# Fitting a Minibinder to a PDZ Domain

The surface this binder covered was a short helix and its neighbouring loops on a PDZ domain-containing protein from Clupeocephala. The binder was a helical miniprotein of 94 residues that faced the target with its third and fourth helices.

Target sequence: DRCKLHNVALSGGAPWGFTLRGGLEHGEPLIITKVEEGSKAAAVRLQAGDELVTINEVPLNGYRQEAICLVKGSHKTLTLEVKR

Starting binder: DIYKRELIKAMAEYKEKLKKYPEAANAIAKYIKKLEKVPESTKEFLDILNKALLKIFAILREAEKKGDKEEAEKIRELLLIMSEYYEIIEKMLQ

Predicted starting complex, target first:
Amino acid sequence: DRCKLHNVALSGGAPWGFTLRGGLEHGEPLIITKVEEGSKAAAVRLQAGDELVTINEVPLNGYRQEAICLVKGSHKTLTLEVKR
Amino acid sequence: DIYKRELIKAMAEYKEKLKKYPEAANAIAKYIKKLEKVPESTKEFLDILNKALLKIFAILREAEKKGDKEEAEKIRELLLIMSEYYEIIEKMLQ
Repeated sequence: DRCKLHNVALSGGAPWGFTLRGGLEHGEPLIITKVEEGSKAAAVRLQAGDELVTINEVPLNGYRQEAICLVKGSHKTLTLEVKR
Repeated sequence: DIYKRELIKAMAEYKEKLKKYPEAANAIAKYIKKLEKVPESTKEFLDILNKALLKIFAILREAEKKGDKEEAEKIRELLLIMSEYYEIIEKMLQ
């Protein structure tokens, strides 16, 4: 089946409770690697294996550093669009 | 401030390589000036570098939309260099 896009919205500020791997720097998709139990990310059902494609309505170039910079700049709310 | 000087030198080189693309060159010049004023071993330095990276990523997106392939490649090269220094400096602050 075709992958599906999922939108999630996290509130309350960092820490958000997920980690990333990959990125276009190394010719790889940008993937959520871990979602911490009991975290804001877990509360909105973000999942390990999700491919990150949009942060705060910014469609990503695919670079891991771009994603990191956008997340670090998100002080109160963080919105993500992922492929599952 | 060894990494700061190396970073600014690289940014200045890419400003010159991109001089015929004023949106990029001007943004690079702006952030060189801001970074020069702040010690590399500070959260403030990382905050400024974070904003610089995001601005330059946005410029890359526009260059790719316009099909400016040569300019986009130069911007990608600079972004990789800046990203490396971000990671080094972030690690120093931990």

Each trial mutated the parent sequence, meaning the best binder found up to that point. Every structure was predicted, and every outcome came from a computed score of the interface, with no experiment to confirm it.

## Trial 1: F57->K

Binder F57, on helix 3, lay against target Y63, Q65 and E66 and made a backbone hydrogen bond to target N61. With lysine in its place, the design was predicted to bind far worse. No reliable pose emerged. A flexible, charged chain was probably a poor substitute for a ring spanning three target residues.

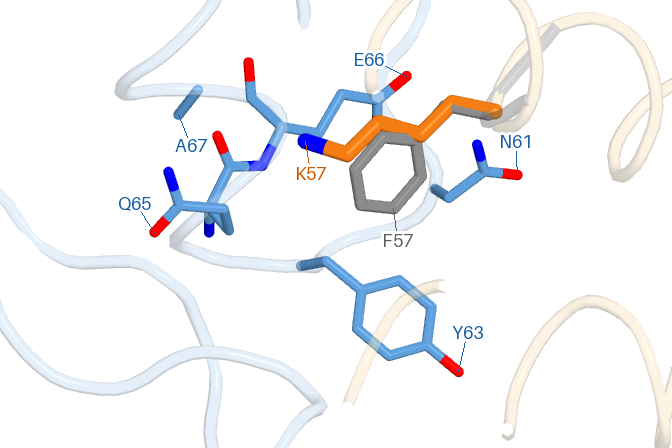
F57->K laid onto the parent's pose near target N61, Y63, Q65 and E66, with the old side chain gray, the new one orange and target residues blue. Each close-up shows one of several predicted models, with close polar atoms joined by dashes; only those that persist from model to model count as bonds in the text.

## Trial 2: L54->F

One turn away, binder L54 rested on target C69 and L70. Phenylalanine here was inferior by the score, and the binder could not be placed with confidence. Both side chains are hydrophobic, so the difficulty may have been the ring's size or shape.

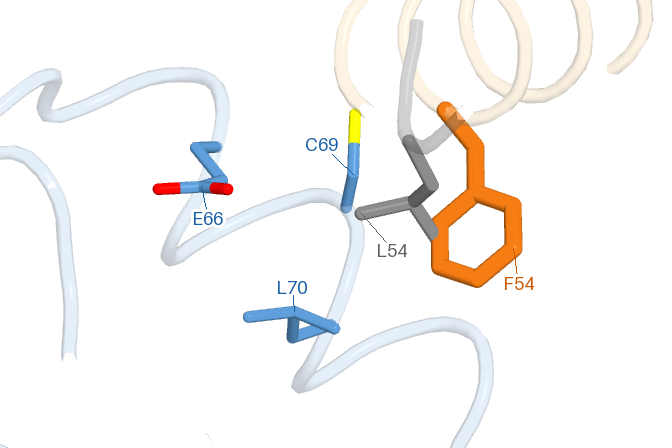
L54->F beside target E66, C69 and L70.

## Trial 3: R76->E

On helix 4, binder R76 only grazed target Y63. Reversing its charge left predicted binding about the same. The glutamate leaned on Y63 and formed a hydrogen bond with it, but a polar contact that competes with water may bring little net gain. The mutation was not kept.

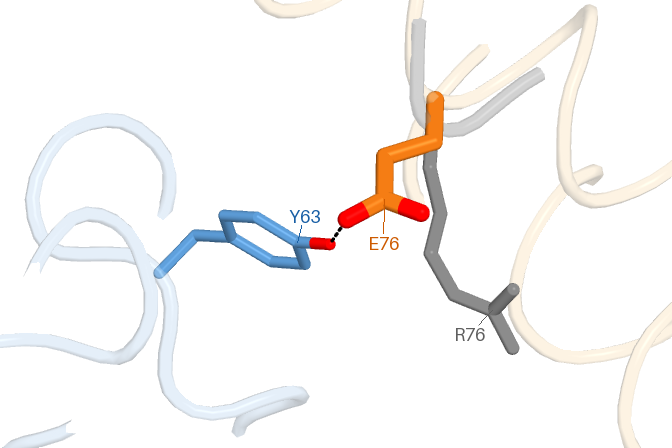
R76->E next to target Y63.

## Trial 4: N50->S

Binder N50 touched target C69 and hydrogen-bonded to its backbone. The smaller serine came out roughly level by the score. It retained the contact and lost the hydrogen bond, suggesting that this bond contributed little. The parent sequence stayed as it was.

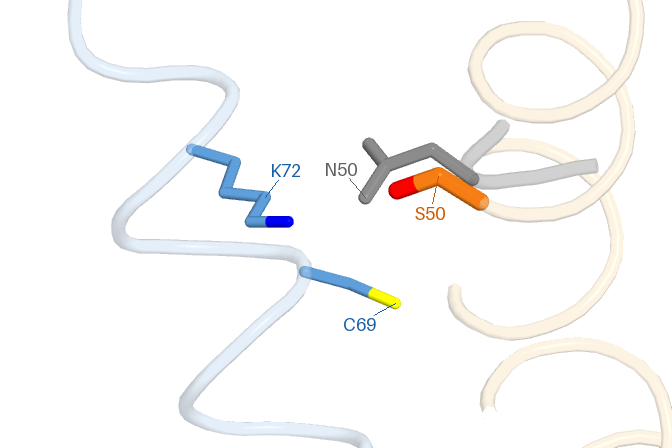
N50->S near target C69 and K72.

## Trial 5: L80->R

Arginine replaced binder L80, which sat against target E25 and Y63. Predicted binding hardly moved, and leucine was retained. Despite the nearby acidic E25, the arginine found no lasting contact, so the leucine's packing appeared dispensable in this design.

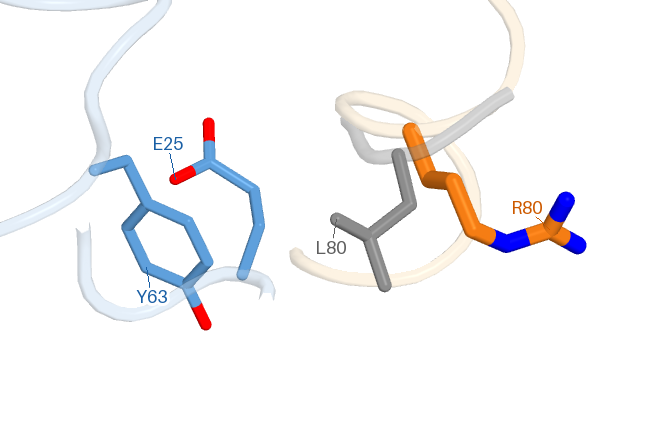
L80->R with target E25 and Y63.

## Trial 6: L53->F and E64->D

Two helix 3 residues changed together: L53, which contacted target C69, and E64, which brushed target N61. The pair was predicted to bind worse, and its pose was uncertain. A bulky ring may have crowded the target helix, although the shorter acid could also have contributed.

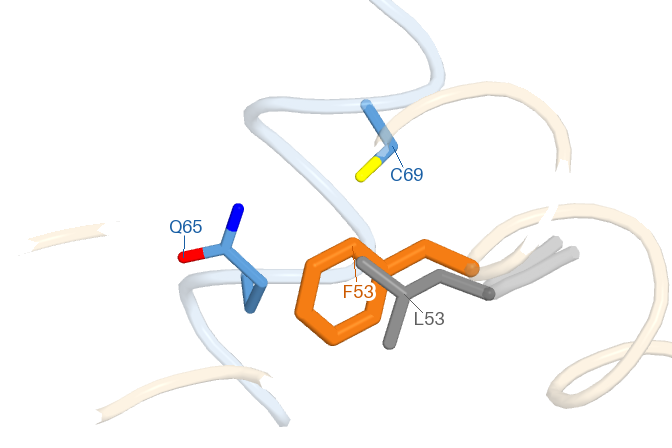
L53->F beside target Q65 and C69.

## Trial 7: E87->Q

Binder E87 formed a salt bridge with target R64. Glutamine, similar in size but uncharged, proved far superior by the score. It hydrogen-bonded to target Q65, and binder L53 gained a contact with Q65 too.

An amide can both donate and accept hydrogen bonds, whereas a carboxylate only accepts. Pairing with Q65 plausibly seated the binder better than the salt bridge had. This variant became the parent sequence.

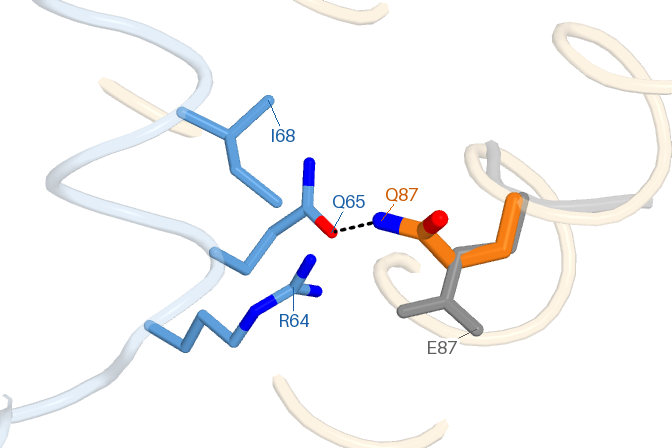
E87->Q among target R64, Q65 and I68.

## Trial 8: L80->Y and S83->Q

In the new parent sequence, L80 touched target Y63 and S83 touched target Q65. Enlarging both gave a design predicted to bind far worse.

Binder Y80 had no stable partner, while Q83 still met Q65. Binder L60, R61 and R76 gained contacts with the target loop, but L53, Y86 and Q87 all lost theirs with Q65. The added bulk may have tipped the binder away from the target helix, though neither mutation was tested alone.

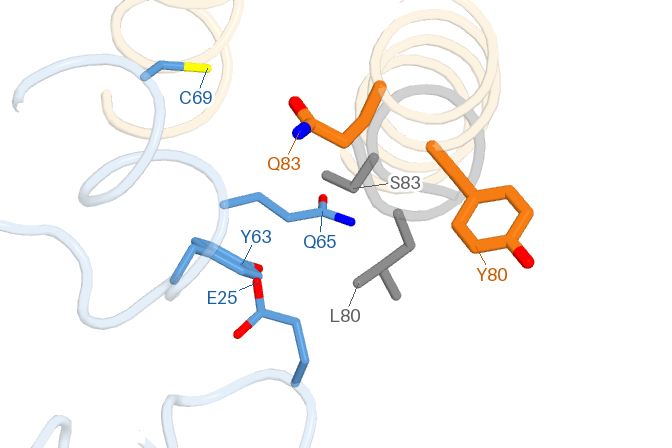
S83->Q and L80->Y with target E25, Y63, Q65 and C69.

## Trial 9: E64->K and L80->M

Binder E64, in marginal contact with target N61, became lysine, while L80, against target Y63, became methionine. The result was superior by the score, and both mutations entered the parent sequence.

Binder K64 still only skimmed N61, but M80 reached target E25 as well as Y63. Binder L60 settled onto N61, and R76 onto Y63. Methionine's flexibility may have improved the fit, or the charge reversal may have helped; the credit could not be divided.

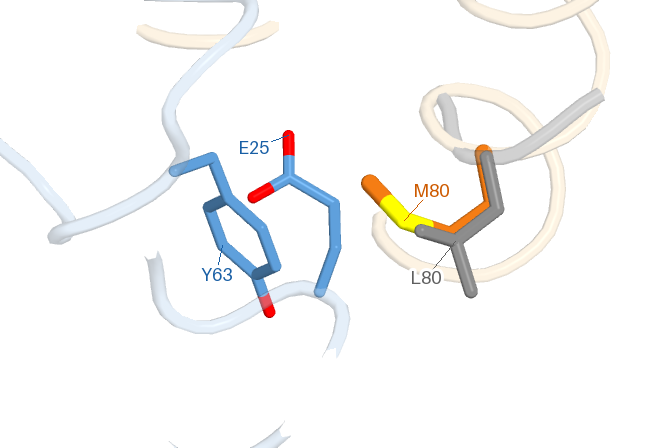
L80->M beside target E25 and Y63.

## Trial 10: R76->P and S83->H

Binder R76 now rested on target Y63, and S83 on target Q65. With proline and histidine in those places, predicted binding was much worse. Both new residues kept their partners, and binder L60 gained Y63. However, binder R61 lost its packing against target P59, M80 against Y63, and Y86 against Q65. Proline could have distorted helix 4, and histidine could have been too large for its site.

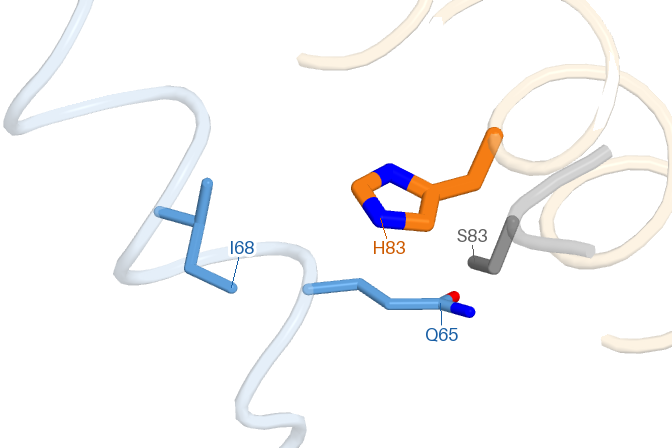
S83->H near target Q65 and I68.

## Trial 11: N50->E and L60->K

Charges were introduced at binder N50, which touched and hydrogen-bonded to target C69, and at L60, which lay on target N61. By the score, this variant was far inferior.

Binder E50 touched C69 without the hydrogen bond, and K60 only grazed target N61 and Y63, although binder Y86 gained a hydrogen bond to target K72. Serine had shed the same C69 bond harmlessly, so the new charges or the lost leucine packing seemed likelier causes.

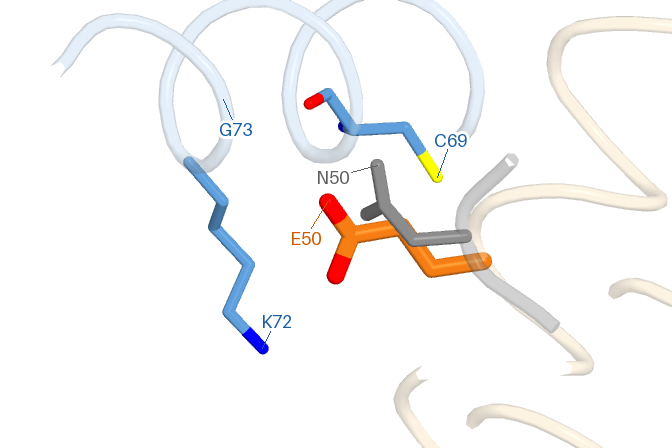
N50->E with target C69, K72 and G73.

## Trial 12: L54->R

Binder L54, on target C69 and L70, was next exchanged for arginine. The design was predicted to bind far worse. It adopted a different pose, in which the arginine had no consistent contact. Taken with the phenylalanine result, this suggested that the hydrophobic patch favored an uncharged side chain of leucine's size and shape.

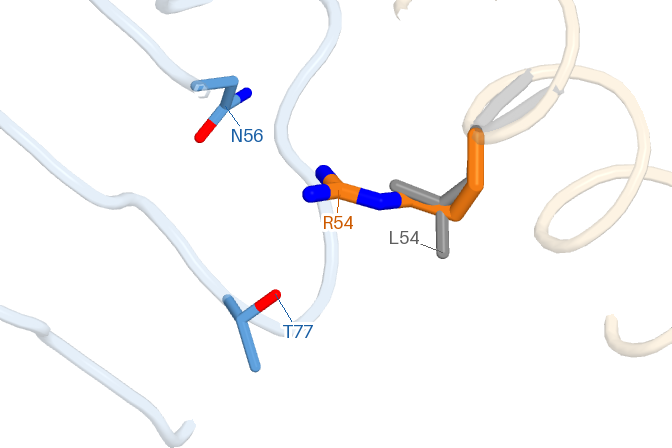
L54->R with target N56 and T77, the parent binder laid onto the variant's pose.

## Trial 13: L53->Q and Q87->N

This trial made binder L53, against target C69, polar, and shortened Q87, the hydrogen-bond partner of target Q65. The combination was inferior by a wide margin in the score.

Binder Q53 stayed on C69, but N87 scarcely reached Q65. Binder S83 gained a hydrogen bond to Q65, Y86 shifted from Q65 to target K72, and L60 left target N61. Asparagine may have been one carbon too short, and a polar group beside C69 may have carried its own cost.

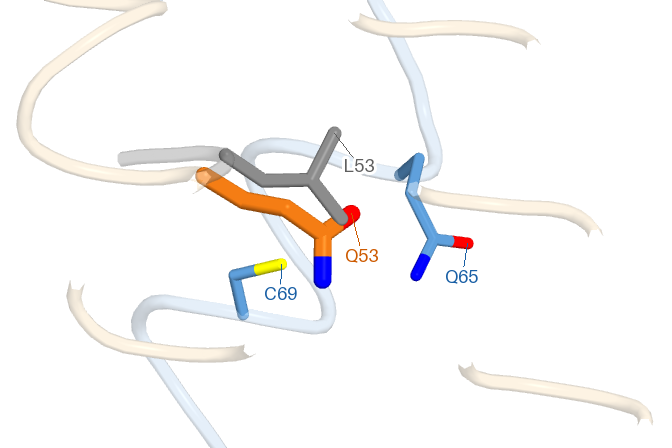
L53->Q beside target Q65 and C69.

## Trial 14: Y86->L

The ring of binder Y86 lay against target Q65. Substituting leucine made predicted binding worse. The new side chain had only glancing contact with target Q65 and C69, probably because it lacked the ring's reach and flat face.

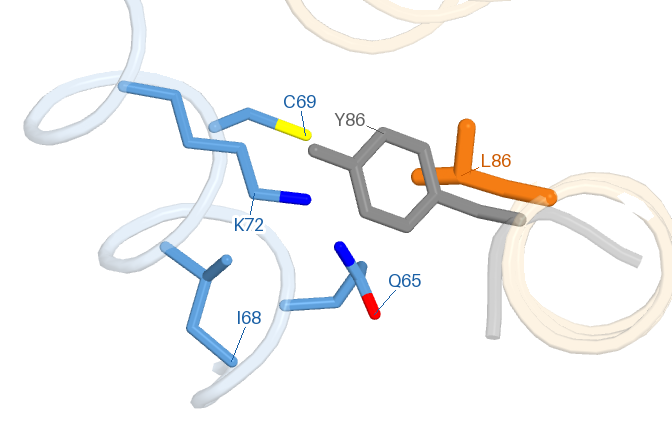
Y86->L among target Q65, I68, C69 and K72.

## Trial 15: R61->M and K64->R

Binder R61 rested on target P59, hydrogen-bonded to its backbone and formed a salt bridge with target E66, whereas K64 merely brushed target N61. Changing them to methionine and arginine, respectively, was far inferior by the score, and no dependable pose resulted. Methionine can make neither of R61's polar interactions, so it was the likelier cause, though it was not isolated.

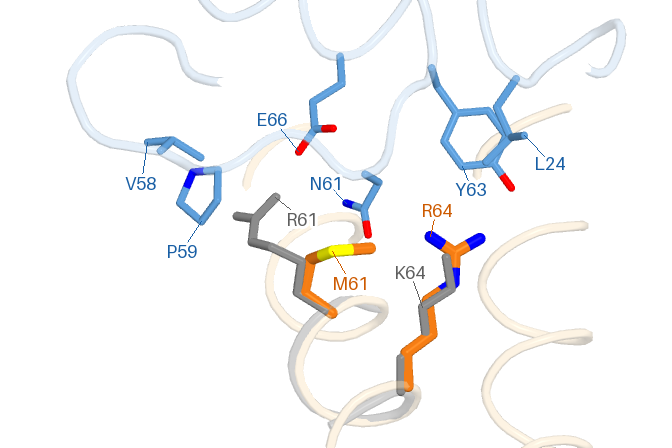
R61->M and K64->R laid onto the parent's pose near target P59, N61, Y63 and E66.

## Trial 16: L53->I

Binder L53, in contact with target C69, became its isomer isoleucine. This variant was predicted to bind worse. The C69 contact remained, while binder F57 gained packing against target N61 and R61 lost its packing against target P59. Branching nearer the backbone may have nudged helix 3, but these small changes did not clearly explain the result.

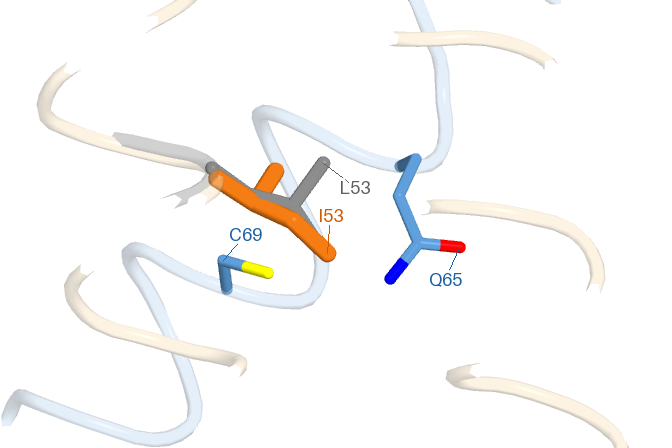
L53->I next to target Q65 and C69.

## Trial 17: R61->W and S83->N

Tryptophan replaced binder R61, which linked target P59 and E66, and asparagine replaced S83, beside target Q65. The score placed this design far below the parent sequence, and its docking was uncertain. Losing arginine's salt bridge and hydrogen bond was again a plausible reason, as was extra bulk at either position.

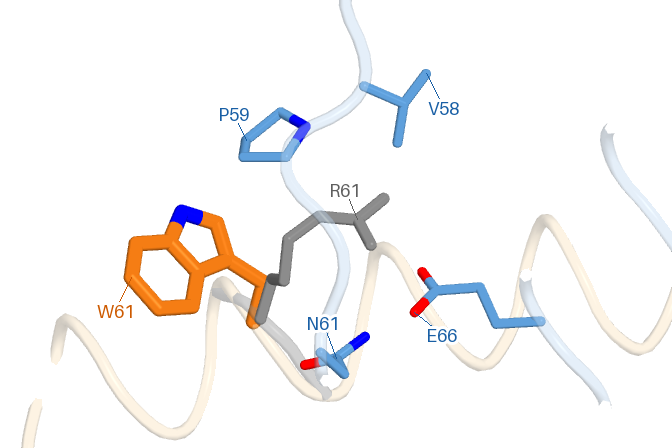
R61->W laid onto the parent's pose near target V58, P59, N61 and E66.

## Trial 18: L53->S and F57->K

Binder L53, on target C69, became serine, and F57, across target Y63, Q65 and E66, became lysine. Predicted binding was far worse, with no trustworthy pose. F57->K alone had done much the same to the starting binder, so the serine's share remained unknown.

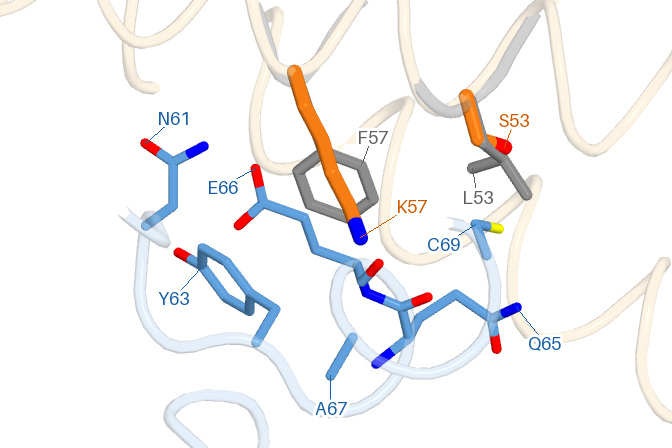
F57->K and L53->S laid onto the parent's pose near target N61, Y63, Q65, E66 and C69.

## The resulting design and what the predictions favored

The best design came from trial 9 and carried E87->Q, E64->K and L80->M. It was predicted to bind far better than the starting binder, with a confidently modelled interface.

Final binder: DIYKRELIKAMAEYKEKLKKYPEAANAIAKYIKKLEKVPESTKEFLDILNKALLKIFAILREAKKKGDKEEAEKIRELLMIMSEYYQIIEKMLQ

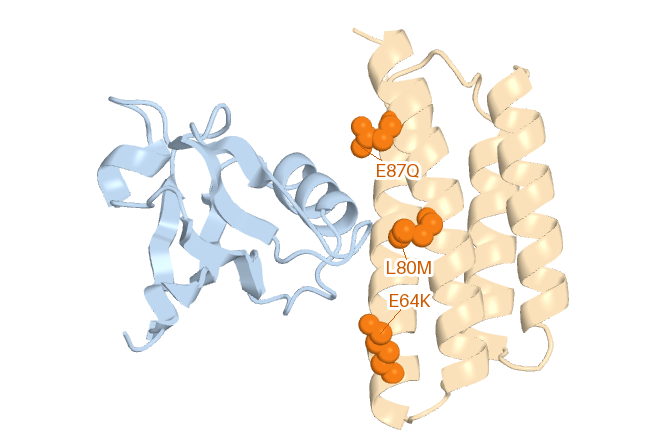
The whole final complex, with the target pale blue, the binder pale orange and side chains that differ from the start as orange spheres.

On binder helix 3, the predictions favored leucines at 53 and 54 over the target's C69 and L70 patch, phenylalanine at 57 across target Y63, Q65 and E66, and arginine at 61 bridging target P59 and E66. On helix 4, they favored surrounding target Q65 with a small residue at 83, an aromatic ring at 86 and a neutral amide of glutamine's length at 87. The evidence for 61 and 83 came only from paired mutations.

The edges were more forgiving: the binder tolerated serine at 50, glutamate at 76 and arginine at 80, and methionine at 80 was favored together with lysine at 64. The predictions argued against positive charge at 54 or 57 and against reshaping either central leucine. Less certainly, they disfavored bulk at 83, proline within helix 4, and charges at 50 and 60 together. Above all, this target appeared to want closely fitted hydrophobic side chains against its helix, with a hydrogen-bond partner long enough to reach Q65.